# Nanobody substitutions against a COQ10 START domain protein

The target was the coenzyme Q-binding protein COQ10 START domain-containing protein from Bacteria candidate phyla.

Target sequence: MKKTTLHNQWLVKAPVEDVFRLITDFEQFPKHFPKVAKSIQIKKQEGNYLEMDAIVGSFGKEFPVRMKTEILSGKGFISDNDSFKFGTSGHEELLLSKHPDGTLIDYTYRVSIHKAWLRIVATPLIRWYSMKYWEKAVINELKKALEK

Starting nanobody, numbered sequentially along the chain: QVQLQESGGGLVQPGGSLRLSCAASGFTFSEYSMYWVRQAPEKGLEWVSTINLGGNFKYYKDSVKGRFTVSRDNAKNTLYLQMNSLKPEDAAQYYCAKSNYNFSSSSSPSSLFAYRGQGTQVTVSS

Predicted complex (target, then binder):
């Protein structure tokens, strides 16, 4: 099964605590990051572990996604996700570290596209579009909310 | 098949040190982030540390930062946790865990760390 790994780092000029609070506020995630999620429903929560159903938007279409997320207290989150109707699954890690000028965000997303024909067609587009889209959808919103 | 085998636990006095090891096989170790997690009696599974696939980014739970050091040797398929200045609250069964690309069907809180070994016991007592 072929995997595509996406990785990038960003600096947000804000304290780690503020970035952490906003990026892990999954109940309000559609308000904070409307370009990522249209809705999120928390199905199960046990301490820092959450199971969520989300409707995510991309390319003018909406996709149901199931997510299993572990909040790493003060450091970010890791998540497994499944877009089961489209035959993709993924693992993401969003990790925060203190930087002299704010917070360094280290984001890794590894996606498996289970349909071979879709993998051939979609992989270059996913590599090119997804990190720029993620930057606009998440990082720019973090900066708007937290940088002064 | 994924196999992770933890070792290096034991009994130590407060302030002492232990070095945990995790031998990995059945997957390309260097392509995965690795985690240390722990479980104390009557408590859930607790994240302790993360190290990325290259070993150059390391993250720690606040209560262990400065005392614990995670490292990996990708040539030897081995993950390490150096534990210094051990405290009674560090006593737990320690597991190494592999990141996963495939969505788990389990609904358990530990499903994100489902690929882990049997663990090694760390006991801290005077």
């Amino acid at each position: 099964m072929k995997k595509t790994t996406l990785h990038n780092q960003w600096l947000v000029k804000a304290p780690v605590e503020d970035v952490f609070r906003l990026i892990t506020d999954f109940e309000q995630f559609p308000k904070h990051f409307p370009k990522v999620a249209k809705s999120i429903q928390i199905k199960k929560q046990e301490g820092n572990y959450l199971e969520m159903d989300a409707i995510v938007g991309s390319f003018g279409k909406e996709f149901p996604v199931r997510m299993k997320t572990e909040i790493l207290s003060g450091k970010g989150f890791i998540s497994d996700n499944d877009s089961f109707k489209f035959g993709t699954s993924g693992h993401e890690e969003l990790l925060l570290s203190k930087h002299p000028d704010g917070t360094l965000i280290d984001y890794t997303y590894r996606v498996s596209i289970h349909k071979a024909w879709l993998r051939i067609v979609a992989t270059p587009l996913i590599r090119w579009y997804s990190m720029k889209y993620w930057e606009k959808a998440v990082i720019n919103e973090l900066k708007k909310a937290l940088e002064k | 098949q994924v196999q992770l085998q933890e070792s290096g636990g034991g009994l130590v006095q407060p302030g002492g040190s232990l070095r945990l090891s995790c031998a990995a096989s059945g997957f390309t170790f260097s392509e995965y982030s690795m985690y240390w997690v722990r479980q104390a009696p009557e408590k859930g599974l607790e994240w302790v540390s993360t190290i990325n696939l290259g070993g150059n980014f390391k993250y720690y739970k606040d209560s262990v930062k400065g005392r614990f050091t995670v490292s990996r040797d990708n040539a030897k398929n081995t993950l390490y946790l150096q534990m210094n200045s051990l405290k009674p609250e560090d006593a737990a069964q320690y597991y190494c865990a592999k990141s996963n690309y495939n969505f788990s069907s389990s609904s358990s809180p530990s499903s994100l760390f489902a690929y882990r070994g049997q663990g090694t016991q760390v006991t801290v007592s005077s």

Every effect reported here rests on how a predicted interface scored, so structures and outcomes alike were computed, not measured.

## 1. Thr50→Ser/Ser105→Asn/Pro109→Ile

Pro109 in the binder's CDR3 rested against target Glu46 and Tyr49. Thr50 (CDR2) only grazed target Leu72 and Leu95, as Ser105 (CDR3) did target Lys68. The mutant scored below the parent sequence and could not be placed reliably. Losing proline may have loosened the loop, but that substitution was not tested alone.

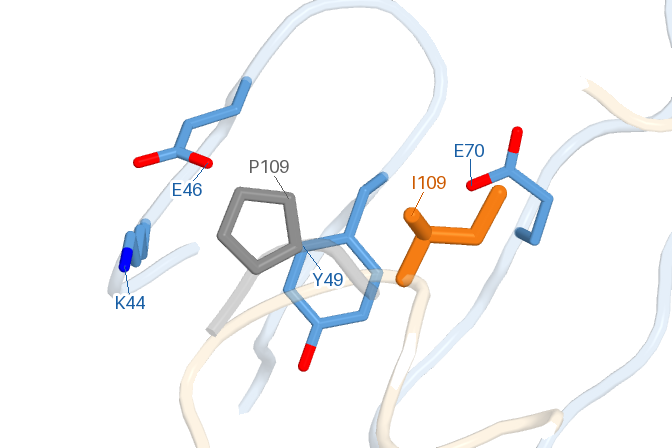
Pro109→Ile near target Glu46 and Tyr49, with the old side chain gray, the new one orange and target residues blue. The close-ups each come from a single predicted structure, whose polar contacts are dashed; the text goes by what most predictions agree on, which may be fewer bonds.

## 2. Tyr32→Asn/Tyr59→Phe/Ser108→Arg

Tyr32 (CDR1) hydrogen-bonded to target Lys3, Tyr59 (CDR2) lay against target Leu95, and the backbone of Ser108 (CDR3) bonded to target Tyr49. Predicted affinity fell sharply. No dependable pose emerged to show which substitution was responsible.

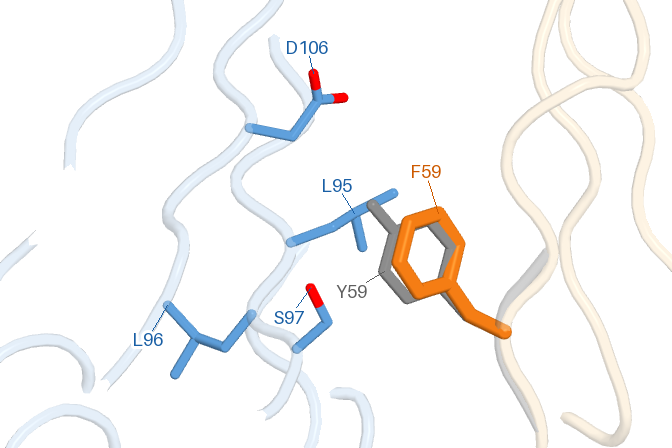
Tyr59→Phe, overlaid on the parent's pose, beside target Leu95 and Leu96.

## 3. Ser111→Leu

Ser111 in CDR3 made only slight contact with target Tyr49 and Lys68. The calculation disfavored leucine and left the binding mode uncertain. A larger, nonpolar side chain may have been hard to fit without disturbing the loop.

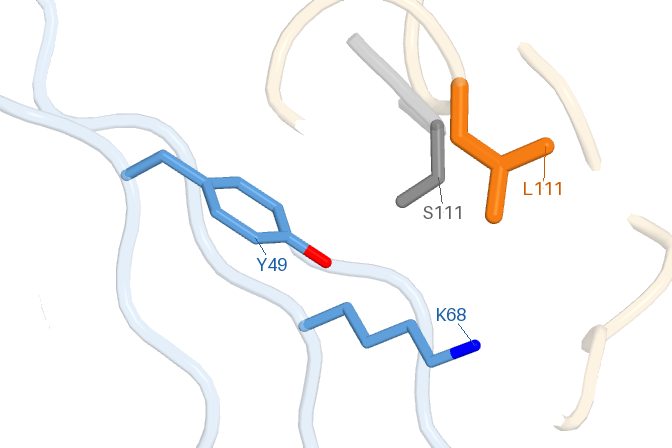
Ser111→Leu beside target Tyr49 and Lys68.

## 4. Ser99→Gly

Ser99, near the start of CDR3, sat against target His91. With glycine, predicted affinity fell and the complex was poorly defined. Removing the side chain probably cost that packing and made the base of the loop more flexible.

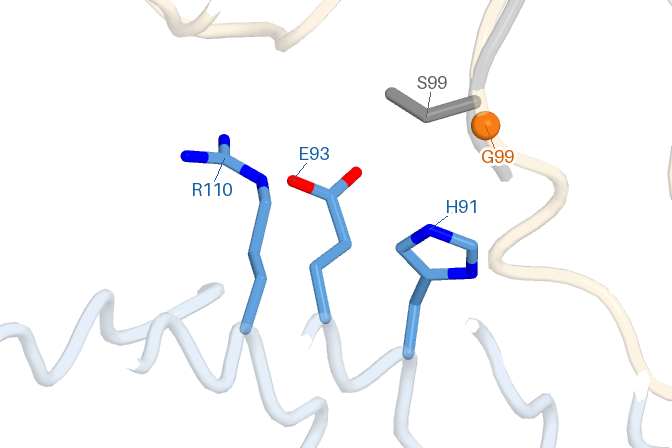
Ser99→Gly with target His91, Glu93 and Arg110.

## 5. Asn102→Asp

Asn102 in CDR3 brushed target Met1 and Asp80. The mutant scored about level with the parent sequence and was not kept. Asp102 retained only the glancing contact with Met1, suggesting that the new charge found no useful partner.

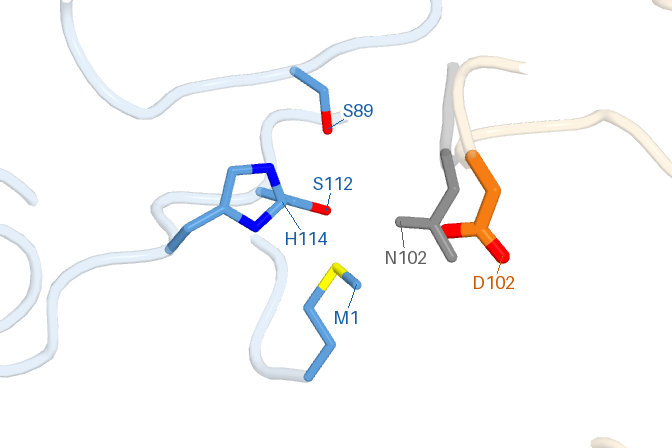
Asn102→Asp near target Met1 and Ser89.

## 6. Tyr32→Ile/Ser104→Arg/Ser105→Gly

Tyr32 bonded to target Lys3. In CDR3, the Ser104 backbone hydrogen-bonded to target Lys68, which Ser105 touched lightly. Predicted affinity was essentially unchanged, and the parent sequence stayed.

Ile32 and Arg104 merely skimmed target Arg110 and Asp82, respectively. The binder gained backbone bonds from Gly105 and Phe103 to Lys68, but lost those from Ser106 to Lys68 and from Asn100 to target His91. These changes may have cancelled out.

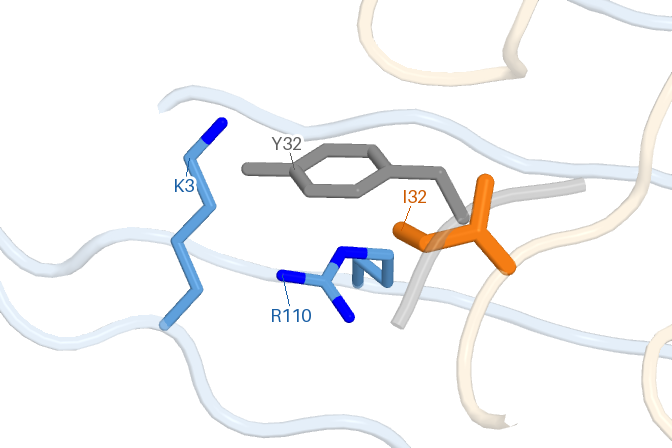
Tyr32→Ile with target Lys3 and Arg110.

## 7. Ser104→Asp

Ser104 held target Lys68 through a backbone hydrogen bond. Predicted affinity rose, and this mutant became the parent sequence. Asp104 kept the backbone bond, while binder Tyr101 gained packing against target His91. A negative charge near the lysine plausibly helped, although no salt bridge appeared in this model.

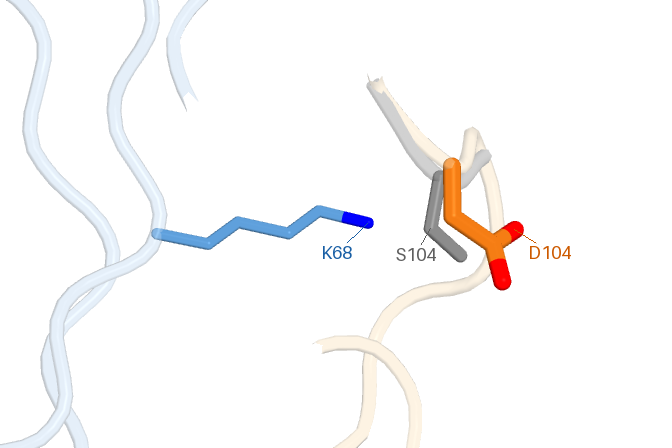
Ser104→Asp beside target Lys68.

## 8. Phe103→Pro

Phe103 in CDR3 nestled among target Arg66, Lys68, Asp80, Asn81 and Asp82. The proline mutant scored far below the parent sequence, with no trustworthy placement. An aromatic ring can cover the aliphatic parts of such polar side chains; proline probably gave up that surface while also constraining the backbone.

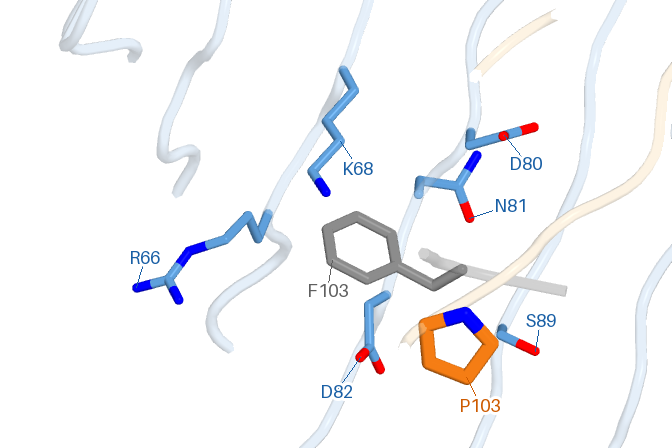
Phe103→Pro among target Arg66, Lys68, Asp80, Asn81 and Asp82.

## 9. Asn102→Leu/Asp104→Thr/Ser107→Asp

Asn102 had only marginal contacts, including target Asp80 and Ser89, and the Asp104 backbone bonded to target Lys68. Ser107, also in CDR3, hydrogen-bonded to target Glu51 and, through its backbone, target Lys44. The combination was strongly disfavored by the calculation and gave no clear pose. Possible causes were the charge removed near Lys68 and repulsion between Asp107 and Glu51.

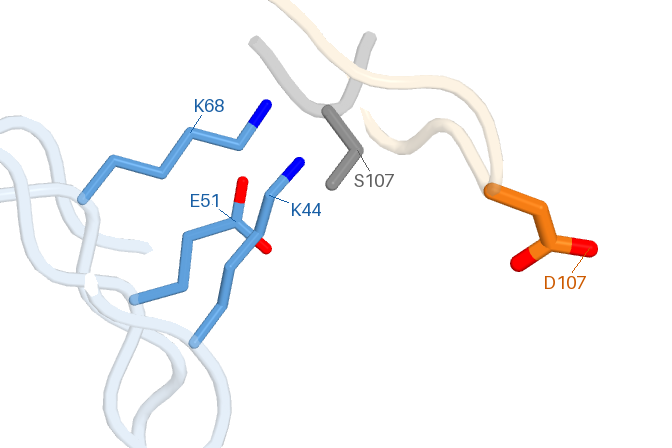
Ser107→Asp, overlaid on the parent's pose, near target Lys44, Glu51 and Lys68.

## 10. Phe103→Tyr/Ser106→Asp/Ser111→Lys

All three CDR3 residues met target Lys68: Phe103 as part of its broad packing, Ser106 by a backbone hydrogen bond, and Ser111 only faintly. Predicted affinity fell steeply, and the new contacts could not be assigned. An added hydroxyl and two new charges may have upset the loop's fit around that lysine.

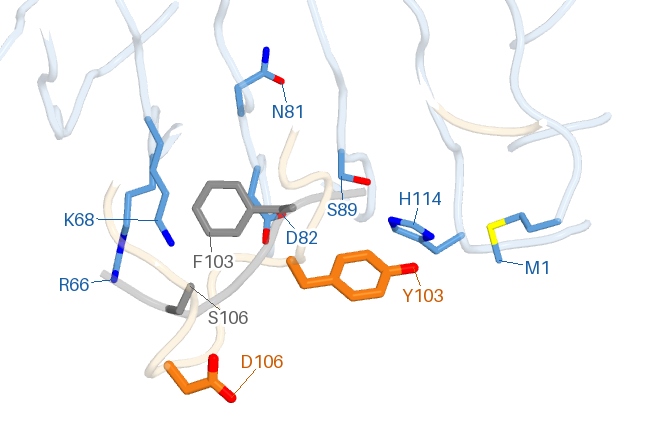
Phe103→Tyr/Ser106→Asp near target Arg66, Lys68 and Asp82.

## 11. Ser33→Tyr

Ser33 in CDR1 formed a hydrogen bond with target Glu93. Tyrosine put the mutant far below the parent sequence in score and left its orientation unresolved. The ring was probably too bulky to place a hydroxyl where serine had held one.

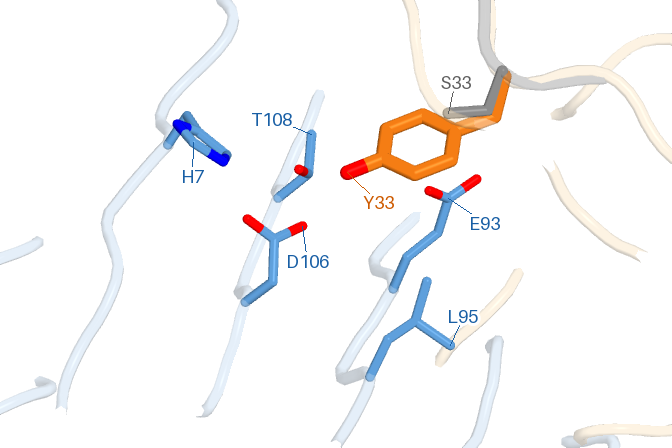
Ser33→Tyr, overlaid on the parent's pose, near target Glu93, Leu95 and Asp106.

## 12. Tyr35→Arg/Asn100→His/Asn102→Trp

Tyr35 (CDR1) leaned on target Ile78 and hydrogen-bonded to target His91 and Glu93. Asn100 (CDR3) bonded to target Asp80 and, by its backbone, His91, whereas Asn102 was peripheral. The calculation heavily disfavored the mutant and settled on no convincing arrangement. Disruption of the polar network around His91 was a plausible cause.

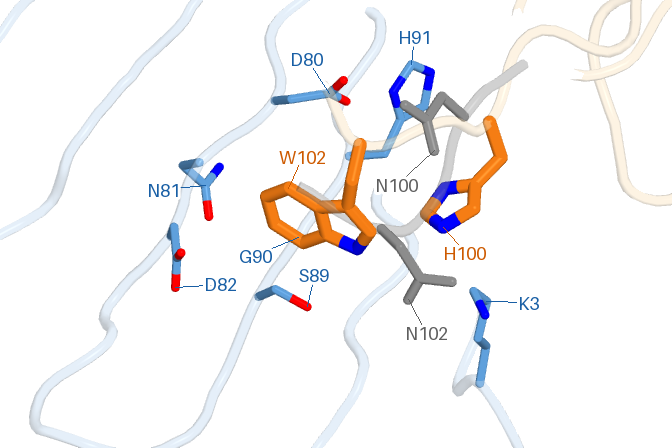
Asn100→His/Asn102→Trp near target Asp80, Ser89 and His91.

## 13. Tyr35→Ala

This substitution changed only Tyr35, the partner of target Ile78, His91 and Glu93. A large fall in predicted affinity followed, without a reliable pose. Tyrosine appeared to do two jobs that alanine could not, packing with its ring and hydrogen-bonding with its hydroxyl.

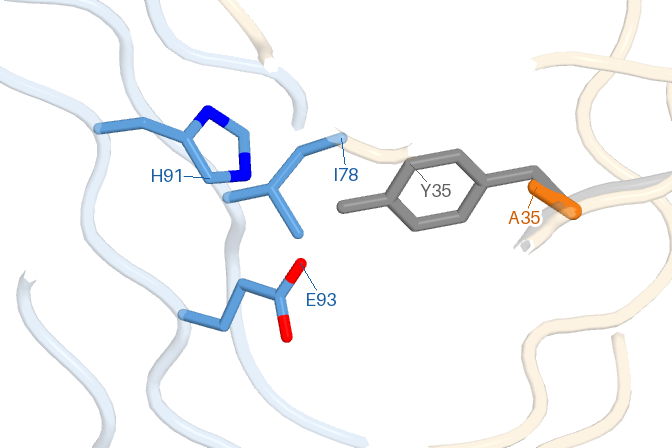
Tyr35→Ala, overlaid on the parent's pose, with target Ile78, His91 and Glu93.

## 14. Ser33→Lys/Tyr101→Gln/Pro109→Trp

Ser33 bonded to target Glu93, Tyr101 (CDR3) lay against target Lys3, His91 and Arg110, and Pro109 met target Glu46 and Tyr49. The mutant scored far below the parent sequence, and its position on the target was uncertain. Although lysine can pair with glutamate, extra bulk at binder position 33 or 109 may have prevented a close approach.

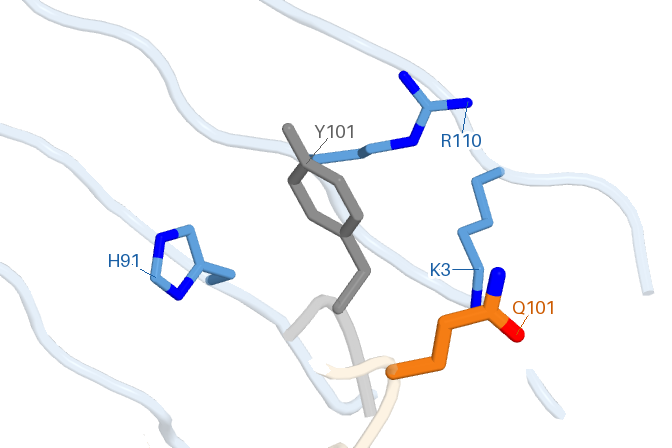
Tyr101→Gln, overlaid on the parent's pose, with target Lys3, His91 and Arg110.

## 15. Phe57→Asn/Tyr101→Gly/Ser108→Gly

Phe57 (CDR2) contacted target Gln9 and Leu104, Tyr101 covered target Lys3, His91 and Arg110, and the Ser108 backbone bonded to target Tyr49. The calculation favored this mutant, and all three substitutions joined Asp104 in the parent sequence.

Asn57 hydrogen-bonded to target Asp106, the Gly101 backbone bonded to target Ser89, and Gly108 preserved the bond to Tyr49. Binder Phe103 now also reached target Met67, and Asp104 formed a salt bridge with target Lys68, though Ser107 lost its backbone bond to target Lys44. The glycines may have let CDR3 settle more closely, but no single substitution could be credited.

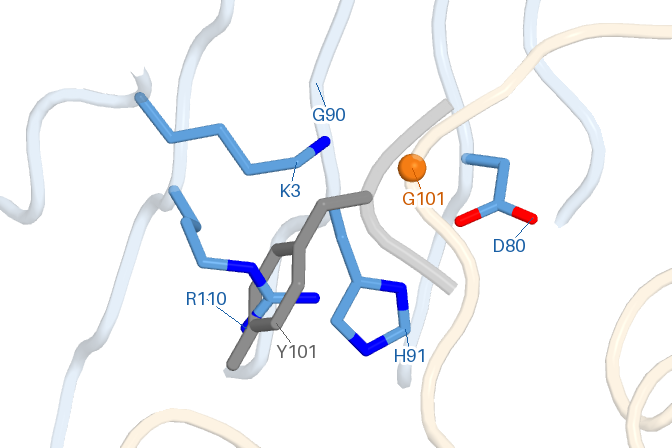
Tyr101→Gly near target Lys3, His91 and Arg110.

## 16. Tyr32→Thr/Tyr35→Pro/Ser105→Thr

Tyr32 now rested on target Arg110, Tyr35 engaged target Ile78, His91 and Glu93, and Ser105 grazed target Lys68. Predicted affinity fell.

Pro35 had no persistent contact, and both threonines touched the target only lightly. Binder Gly101 lost its bond to target Ser89, and Phe103 its packing against target Asp80. Binder Ser99 gained hydrogen bonds to Asp80 and His91, and Tyr59 reached target Leu96, perhaps partly offsetting the loss of Tyr35.

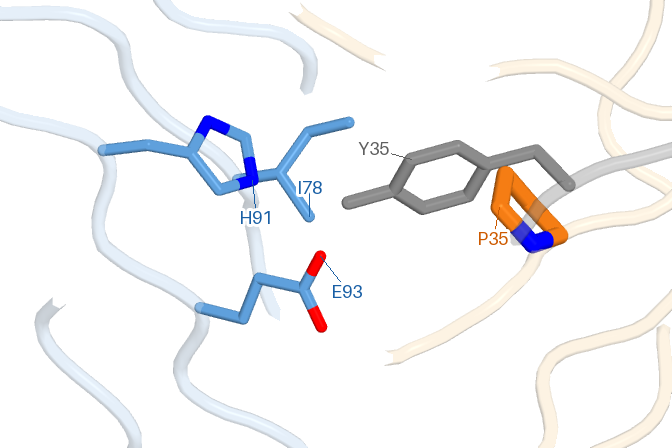
Tyr35→Pro with target Ile78, His91 and Glu93.

## 17. Tyr35→Ile/Tyr59→Trp/Ser111→Leu

Tyr35 spanned target Ile78, His91 and Glu93, Tyr59 sat on target Leu95, and Ser111 now hydrogen-bonded to target Tyr49. The mutant scored far below the parent sequence.

Trp59 packed against target Leu95 and Asp106 and bonded to the target Leu96 backbone, while Leu111 contacted target Lys68, Thr69, Ser79 and Asp80. However, Ile35 scarcely reached Ile78, and the binder-to-target links Gly101–Ser89 and Ser107–Glu51 disappeared, along with the Asp104 salt bridge. The added packing apparently could not replace these polar interactions.

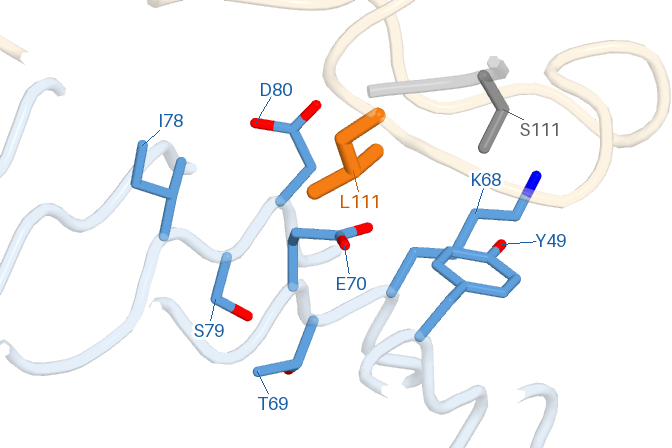
Ser111→Leu among target Tyr49, Lys68, Thr69, Ser79 and Asp80.

## 18. Ser33→Tyr/Gly101→Glu/Ser105→Val

Ser33 bonded to target Glu93, the Gly101 backbone bonded to target Ser89, and Ser105 brushed target Lys68. The calculation strongly disfavored the combination.

Tyr33 packed against target Glu93, Leu95 and Thr108 and hydrogen-bonded to target Asp106 and Thr108. Glu101 formed salt bridges with target Lys3 and Arg110. The backbones of binder Val105 and Phe103 bonded to Lys68, but Asp104 lost both its links to that lysine. The larger side chains may have shifted CDR3 at a cost that outweighed their new contacts.

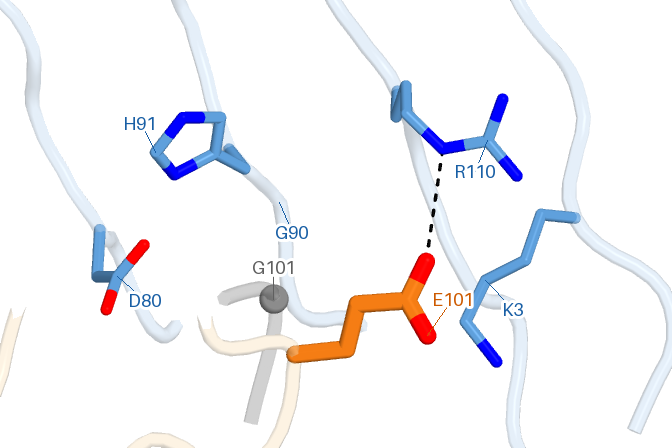
Gly101→Glu near target Lys3, His91 and Arg110.

## The final design

Mutant 15 was the best overall. It carried Phe57→Asn/Tyr101→Gly/Ser104→Asp/Ser108→Gly and scored far above the starting nanobody, with an interface predicted at moderate confidence.

Final sequence: QVQLQESGGGLVQPGGSLRLSCAASGFTFSEYSMYWVRQAPEKGLEWVSTINLGGNNKYYKDSVKGRFTVSRDNAKNTLYLQMNSLKPEDAAQYYCAKSNGNFDSSSGPSSLFAYRGQGTQVTVSS

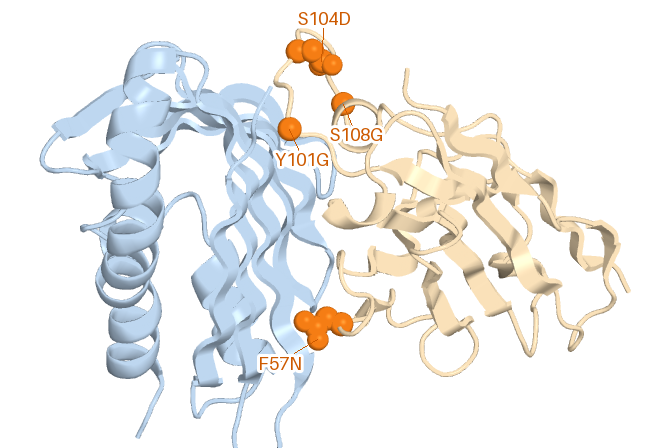
The final complex, with the target pale blue, the binder pale orange and side chains that differ from the start as orange spheres.

## What the predictions favored

In CDR1, the predictions favored a small hydroxyl side chain at position 33, facing target Glu93, and tyrosine at 35, joining target Ile78, His91 and Glu93. Every mutant that altered either scored below its parent.

In CDR3, they favored Ser99 against target His91, the Phe103 ring across the target's Arg66 and Asp80 strands, an acidic Asp104 beside target Lys68, and a small, polar Ser111. Glycines at 101 and 108 and a polar Asn57 in CDR2 were favored as a set. Binder Leu112 and Phe113, and framework Trp47 and Asp62, also supported the modelled interface but were never varied.

The changes to avoid, by these predictions, were bulk at binder positions 33 and 111, loss of Tyr35, glycine at 99 and proline at 103. Mutants that gained contacts through larger side chains while losing the salt bridge to target Lys68 were also disfavored.